Engineer: The surface this antibody Fv covers is a patch of strands, loops and a short helix on acyl-coenzyme A thioesterase THEM4 from Synergistales.

The target sequence: MSLVKLQGTPSCLVCGNENNNPRSLGLNIFWDNESRCTSISFIPDESWCGYEGIVHGGLLAAIIDDAMAWSIKASDDDIYVTGKLTISFRRAVRSGEKYVAQGFLERKEGRRAYTSAVIKDEEGNTCVEGEAVFIRAK

The starting Fv, our first reference: VH: QVQLVQSGAEVKKPGASVKVSCKAFGYTFTLYAMHWVRQAPGQGLEWVGWILAKSGRTNYAQKFQGRVTMTRDTSISTAYMELSRLRSDDTAVYYCARQKRGNPALDIWGQGTMVTVSS VL: DIQMTQSPSSVSASVGDRVTIACRASESVIYDLNWYQQRPGKAPQLLIYAAVILESGVPSRFSGSGSGTDFTLTINSLQPEDFATYYCQQWFTTPLTFGGGTKLEIK

In silico complex, binder last:
Amino acid sequence: MSLVKLQGTPSCLVCGNENNNPRSLGLNIFWDNESRCTSISFIPDESWCGYEGIVHGGLLAAIIDDAMAWSIKASDDDIYVTGKLTISFRRAVRSGEKYVAQGFLERKEGRRAYTSAVIKDEEGNTCVEGEAVFIRAK
Amino acid sequence: QVQLVQSGAEVKKPGASVKVSCKAFGYTFTLYAMHWVRQAPGQGLEWVGWILAKSGRTNYAQKFQGRVTMTRDTSISTAYMELSRLRSDDTAVYYCARQKRGNPALDIWGQGTMVTVSS
Amino acid sequence: DIQMTQSPSSVSASVGDRVTIACRASESVIYDLNWYQQRPGKAPQLLIYAAVILESGVPSRFSGSGSGTDFTLTINSLQPEDFATYYCQQWFTTPLTFGGGTKLEIK
């Protein structure tokens, strides 16, 4: 099976579950062995919006941060925390529409993991791009 | 309890219109999209479209574009689907179905409304 | 539009059997694939979403597998209440499309 469901973190705002975090988005994260990336299919509801119909950029940042964190966890059991996150918003992400977030581990240097992410719409257009440096916790 | 309750069966002639209602209970109506799916007798399921309960924004299957109108009344937590210029092959059970929060799935379904189009 | 093909169109099995139902998409839907159960005269009910995730309250004898274009619903230890028609449905893109259904008859 090329796609593997990752367990998630029960209390996480993004990938948690209702029993451990009733405010979680409840999203499911998969690892794609062929593409070597994490994948999150999601449809924002209208409670995710800043301006009506437009998803808050902060929530998109949270989603790609989680996708990138799990791209590290796919090959490394150590705990990493976000050190720096840089995001570019290319196209509006709208409530009711279907999107996929993907996270990639690019390289590791000492205690640092360098990652990237995208959110794509149904047509494959890039709506959000991101990169982050994660730091291994002691 | 979470449930969707639809209006009763309708019998229509070709060329007429029908409006089916779907009342939501037990959850915050405006947080969810509502979908409409139909099933002709002895046949499979066919997606008609969705409406966002809060904004009223819609997305219709191309097949129904120009004939279907989806609306809602948030004060009574009710979604509506109107299909115009009916023809005999519109005879089906019409279901409303709630979109699962954040995920692409339909988790709660109404009981269905039979619409029969005959001359 | 993405066409969904189910096989077999019907299957007969005995209580306690293991049954598998196949679903094929005309193009990759990655894992955006759901399974619904429809008992005679009733509305569909969600069984599995995202190919492999069991909906809350669904018995553990149901499972889903597959990704891309080929998916399988498995029922372990078939029970009398599993007599129903099963539909797969893709949500990779609109329009949402369903398989033609698989009718499960219990001997």

Analyst: All structures and binding effects here are computed, not measured. Numbering runs sequentially along each chain, without an antibody scheme.

Engineer: Heavy-chain T30 and A53 both graze target E46. What do T30R and A53K do to affinity?

Analyst: They lower predicted affinity sharply. No reliable pose emerges, but two long, positive side chains may be hard to accommodate here.

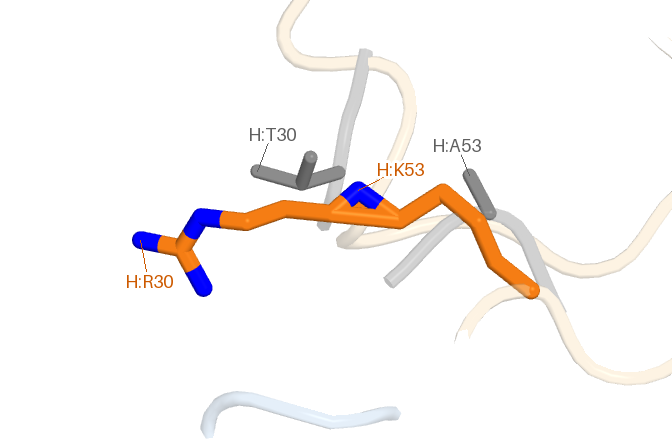
Heavy-chain T30R and A53K, with old side chains gray and new ones orange; target residues, blue in other close-ups, are too distant to draw. These views use one predicted model apiece and draw its polar contacts as dashes; the text goes by what most predictions agree on, which may be fewer bonds.

Engineer: Heavy-chain L52 rests on target E46, S95 and G96, and heavy-chain R101 salt-bridges target D45. Do L52P and R101K make a weaker binder?

Analyst: Yes, much weaker in the prediction, with no dependable placement. Proline may distort CDR-H2, and lysine may not reproduce arginine's pairing geometry.

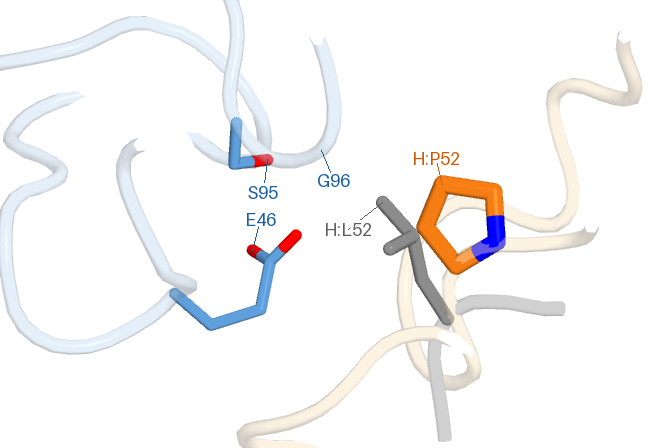
Heavy-chain L52P beside target E46, S95 and G96.

Engineer: Heavy-chain S55 hydrogen-bonds to target E46, and light-chain framework Y49 brushes target N28. With S55A and Y49F, is binding less or more avid?

Analyst: About equally avid, as modelled, so the reference stays. Heavy-chain A55 only grazes target E46 and E52, and heavy-chain K54 loses its backbone bond to that E46, suggesting these bonds are dispensable.

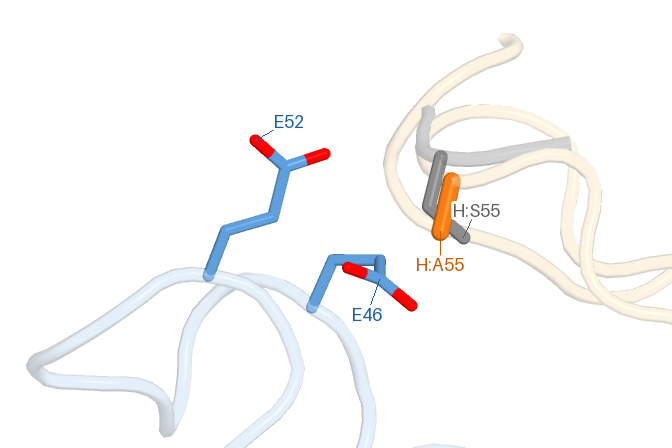
Heavy-chain S55A with target E46 and E52.

Engineer: Heavy-chain R57 bonds to target S95's backbone and salt-bridges E97. Light-chain D32 bonds to target S41 and salt-bridges K98. Is a design with heavy-chain R57F plus light-chain D32G and Y49H stronger?

Analyst: No, it is predicted to be far weaker. Its pose is uncertain, but removing both charged partners is a plausible cause.

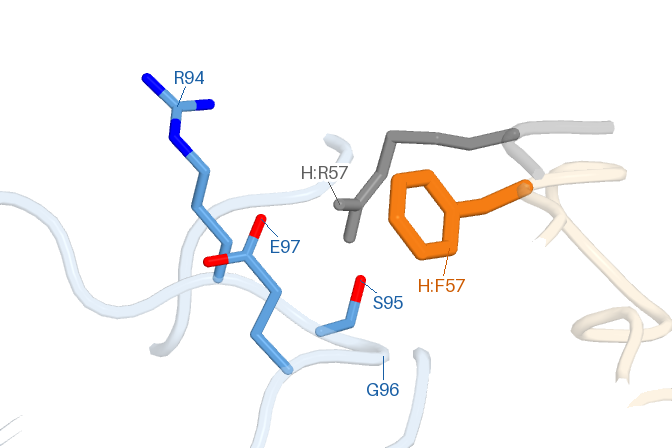
Heavy-chain R57F near target R94, S95, G96 and E97.

Engineer: Heavy-chain Q99 packs against target I43, and heavy-chain G102 pairs backbones with it. Light-chain F92's backbone bonds to target K98. Are Q99D, G102I and F92Y likely to reinforce the interaction?

Analyst: No, they are expected to undermine it badly. With no trustworthy pose, I can only suspect that branched isoleucine or the added negative charge disturbs CDR-H3.

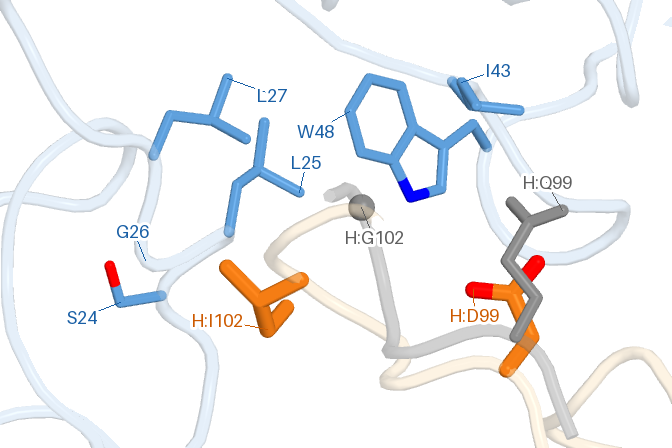
Heavy-chain Q99D and G102I around target L25, G26, I43 and W48.

Engineer: Heavy-chain R57Y replaces the partner of target S95 and E97, and light-chain T94S alters a residue whose backbone bonds to target E122. Does the modelled complex tighten or loosen?

Analyst: It loosens. Serine keeps the backbone bond, while tyrosine finds no lasting contact, which points toward the lost arginine.

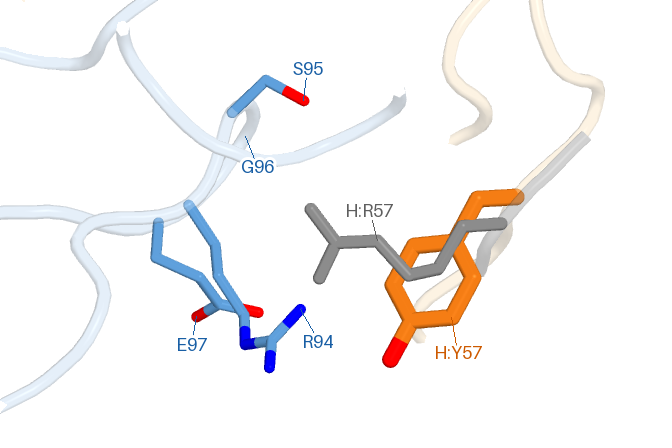
Heavy-chain R57Y near target R94, S95 and E97.

Engineer: Heavy-chain L52 lies against target E46, S95 and G96, heavy-chain N103 bonds to target G26 and N28, and light-chain T93 to target E122. What do L52R, N103T and T93R do to affinity?

Analyst: Computed affinity falls steeply. Heavy-chain R52 salt-bridges target E46 and light-chain R93 packs against target E122, but neighbouring CDR-H2 contacts disappear. Threonine loses both of asparagine's bonds, perhaps for lack of reach.

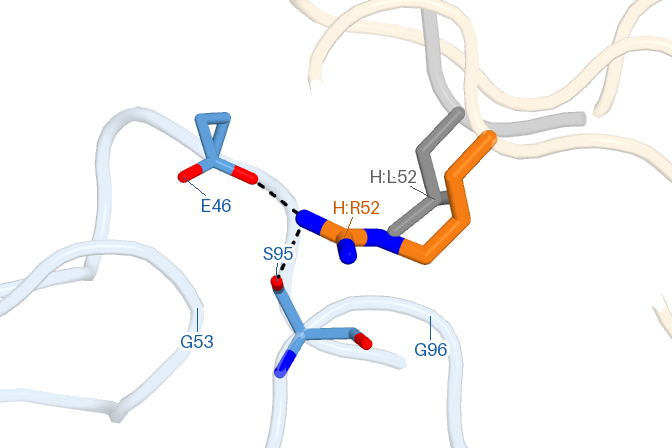
Heavy-chain L52R with target E46, S95 and G96.

Engineer: Heavy-chain A53 grazes target E46, and light-chain I30 grazes target L3. Do A53G and I30S weaken the binder?

Analyst: No, predicted binding is stronger, and this design becomes the reference. Both positions still touch only lightly, so the contacts don't explain the gain.

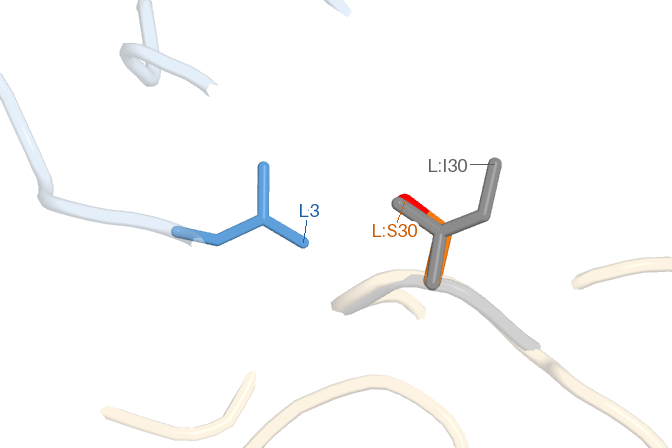
Light-chain I30S beside target L3.

Engineer: Heavy-chain L52 now rests on target E46 and G96, and heavy-chain P104 on target I43. With L52N and P104D, is binding less or more avid?

Analyst: Far less avid, by prediction, and the pose is unresolved. Polar replacements probably sacrifice nonpolar packing, and losing proline may slacken CDR-H3.

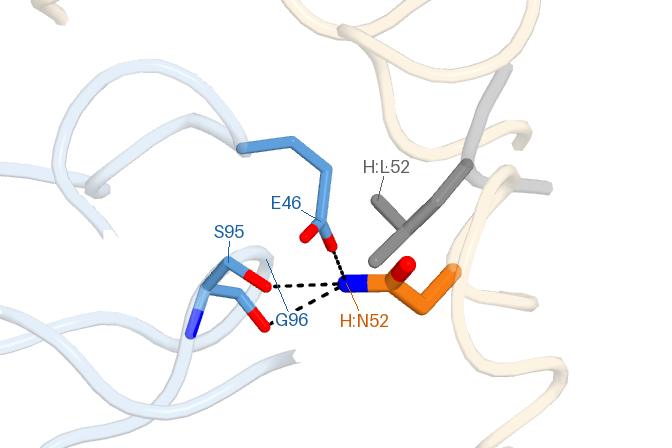
Heavy-chain L52N near target E46, S95 and G96.

Engineer: Light-chain A51, in CDR-L2, has no stable target contact. Is the A51M design stronger than the reference?

Analyst: Yes, stronger in the model, and it is the new reference. Methionine just reaches target L3 and F30, while light-chain Y31 and S67 stop packing against that leucine. Its flexible, nonpolar side chain may suit this hydrophobic patch.

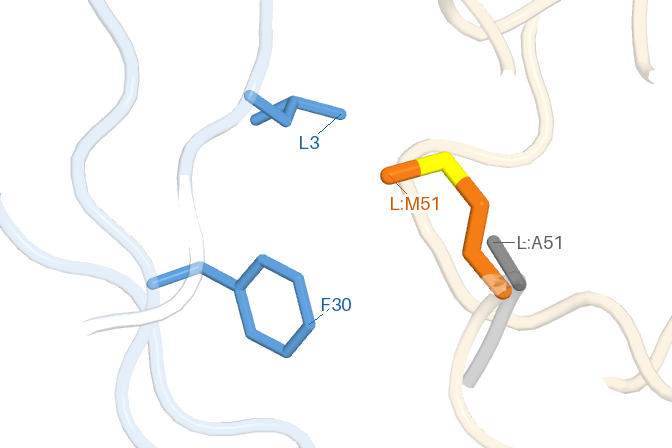
Light-chain A51M with target L3 and F30.

Engineer: Heavy-chain R57 engages target S95 and E97 near R94. Light-chain S30 brushes target L3, and light-chain D32 holds target S41 and K98. Are R57K, S30I and D32K likely to reinforce binding?

Analyst: No, they are predicted to undermine it severely, leaving no credible pose. Lysine in place of aspartate would plausibly repel target K98, though the other substitutions may contribute.

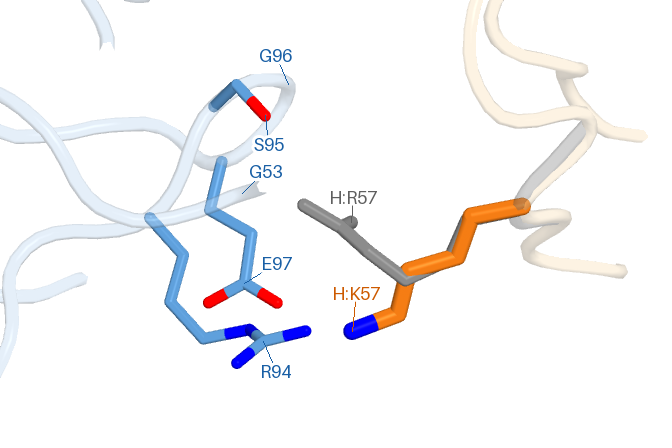
Heavy-chain R57K, laid onto the earlier design's pose, near target R94, S95 and E97.

Engineer: Heavy-chain R101 engages target D45 and S47, heavy-chain G102 bonds to target I43, and light-chain A50 sits on target F30. Do R101H, G102Q and A50I tighten or loosen the modelled complex?

Analyst: They loosen it greatly. Glutamine adds contacts with target L25, D45 and W48, and isoleucine keeps alanine's packing. However, histidine trades the salt bridge for a hydrogen bond, and heavy-chain N103 and P104 release target G26 and I43 respectively. Those losses may outweigh the additions.

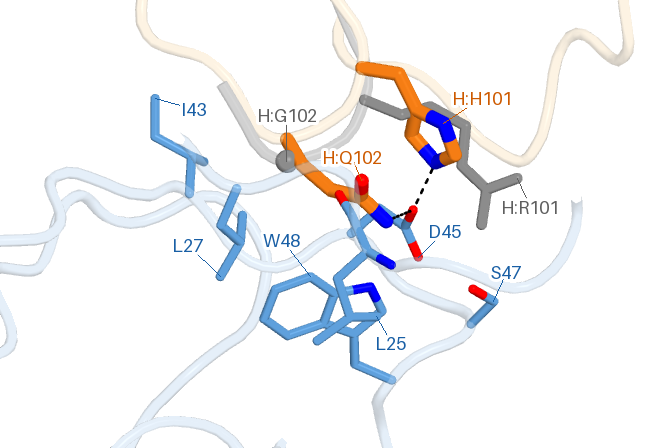
Heavy-chain R101H and G102Q among target L25, I43, D45, S47 and W48.

Engineer: Heavy-chain G53 lightly touches target E46, light-chain S30 target L3, and light-chain M51 target L3 and F30. What do G53L, S30I and M51A do to affinity?

Analyst: Predicted affinity drops a long way. Alanine loses methionine's contacts, while the other two remain marginal. Both light-chain substitutions reverse changes from improved designs, and leucine may strain CDR-H2.

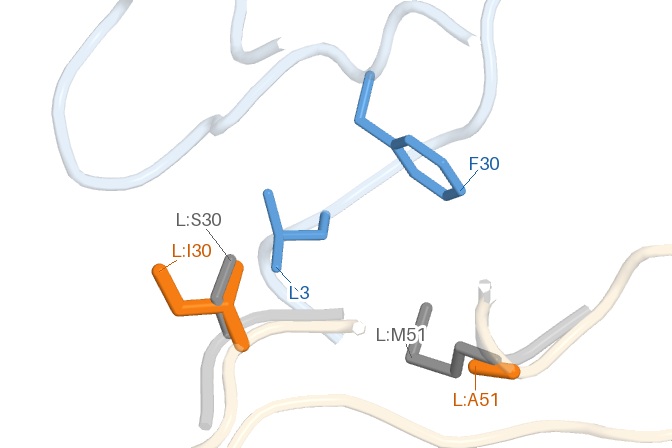
Light-chain S30I and M51A beside target L3 and F30.

Engineer: Light-chain Y31 packs against target F30, S39 and S41 and bonds to the target backbone. Heavy-chain R57 holds target S95 and E97. Do Y31F and R57L make a weaker binder?

Analyst: Yes, weaker as computed. Phenylalanine keeps the packing but loses the hydrogen bonds, and leucine makes no persistent contact. Either loss could be responsible.

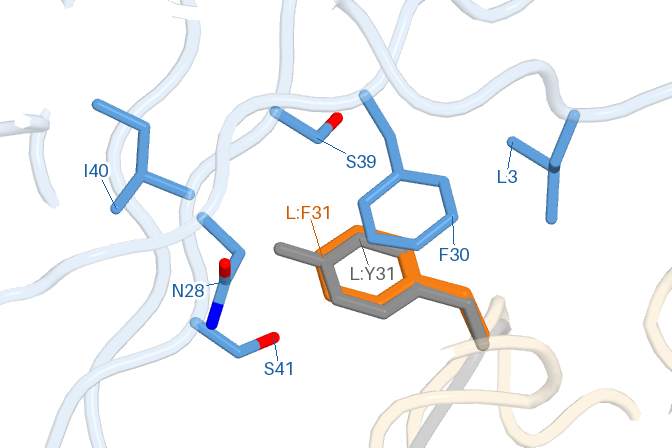
Light-chain Y31F with target N28, F30, S39 and S41.

Engineer: Heavy-chain T30 skims target E46, light-chain D32 engages target S41 and K98, and light-chain F92's backbone bonds to that lysine. With T30V, D32G and F92L, is binding less or more avid?

Analyst: Much less avid in the prediction. Valine and leucine preserve the old contacts, but glycine loses aspartate's, and light-chain T94 loses its bonds to target E122. The missing aspartate seems the likeliest cause.

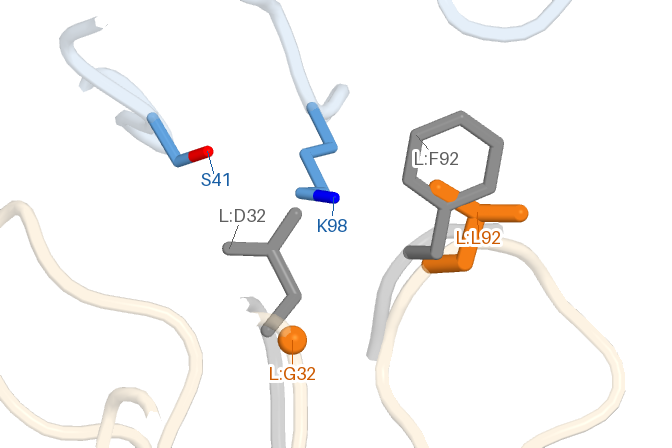
Light-chain D32G and F92L near target S41 and K98.

Engineer: Heavy-chain Q99 lies on target I43, heavy-chain N103 bonds to target G26 and N28, and light-chain T93 to target E122. Is a design with Q99N, N103Q and T93K stronger?

Analyst: Yes, it is predicted to be stronger and becomes the reference. Heavy-chain N99 only brushes target I43, heavy-chain Q103 keeps both bonds, and light-chain K93 packs against target E122. CDR-H2 loses contacts with target E46, but heavy-chain W50, heavy-chain R101 and light-chain Y31 gain contacts with target E97, D45 and S41 respectively. The benefit may come from this resettling, with no single substitution isolated.

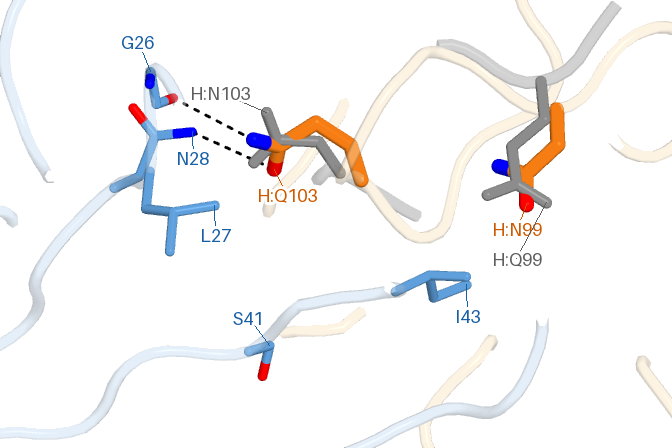
Heavy-chain Q99N and N103Q with target G26, N28 and I43.

Engineer: Heavy-chain M34 has no consistent target contact, and heavy-chain G102 pairs backbones with target I43. Do M34I and G102N tighten or loosen the complex?

Analyst: Neither; modelled binding is about the same, so they are not kept. Asparagine retains the backbone pairing and adds bonds to target L25, D45 and W48. The cost of shedding water from polar groups may offset them.

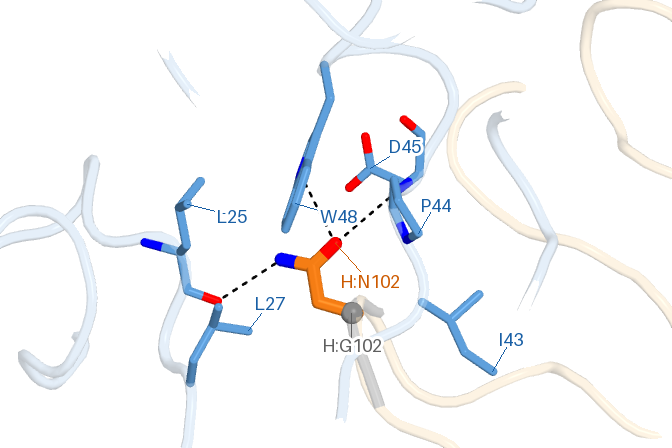
Heavy-chain G102N among target L25, I43, D45 and W48.

Engineer: Which design is best overall?

Analyst: The one carrying heavy-chain A53G, Q99N and N103Q with light-chain I30S, A51M and T93K. It is predicted to bind far better than the start, with a confidently modelled interface.

Its sequence: VH: QVQLVQSGAEVKKPGASVKVSCKAFGYTFTLYAMHWVRQAPGQGLEWVGWILGKSGRTNYAQKFQGRVTMTRDTSISTAYMELSRLRSDDTAVYYCARNKRGQPALDIWGQGTMVTVSS VL: DIQMTQSPSSVSASVGDRVTIACRASESVSYDLNWYQQRPGKAPQLLIYAMVILESGVPSRFSGSGSGTDFTLTINSLQPEDFATYYCQQWFKTPLTFGGGTKLEIK

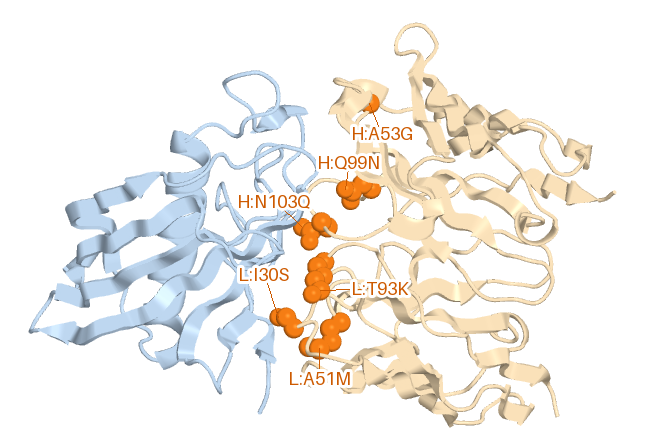
The whole final complex, with the target pale blue, the binder pale orange and side chains that differ from the start as orange spheres.

Engineer: What does this target want from a binder?

Analyst: The predictions favor complementary charges: arginines at heavy-chain 57 and 101 for target E97 and D45, and aspartate at light-chain 32 for target K98 and S41. They also favor light-chain Y31 for packing and hydrogen bonding along the target strand, heavy-chain P104 and light-chain W91 against target I43, and an amide at heavy-chain 103 that reaches target G26 and N28.

At the edges, they favor methionine at light-chain 51 and small residues at heavy-chain 53 and light-chain 30. They argue against removing the charged partners, replacing heavy-chain L52 with proline or polar residues, or adding contacts at the expense of existing ones. Only light-chain A51M appears as a lone substitution, so the other preferences are inferred from combined changes and modelled contacts.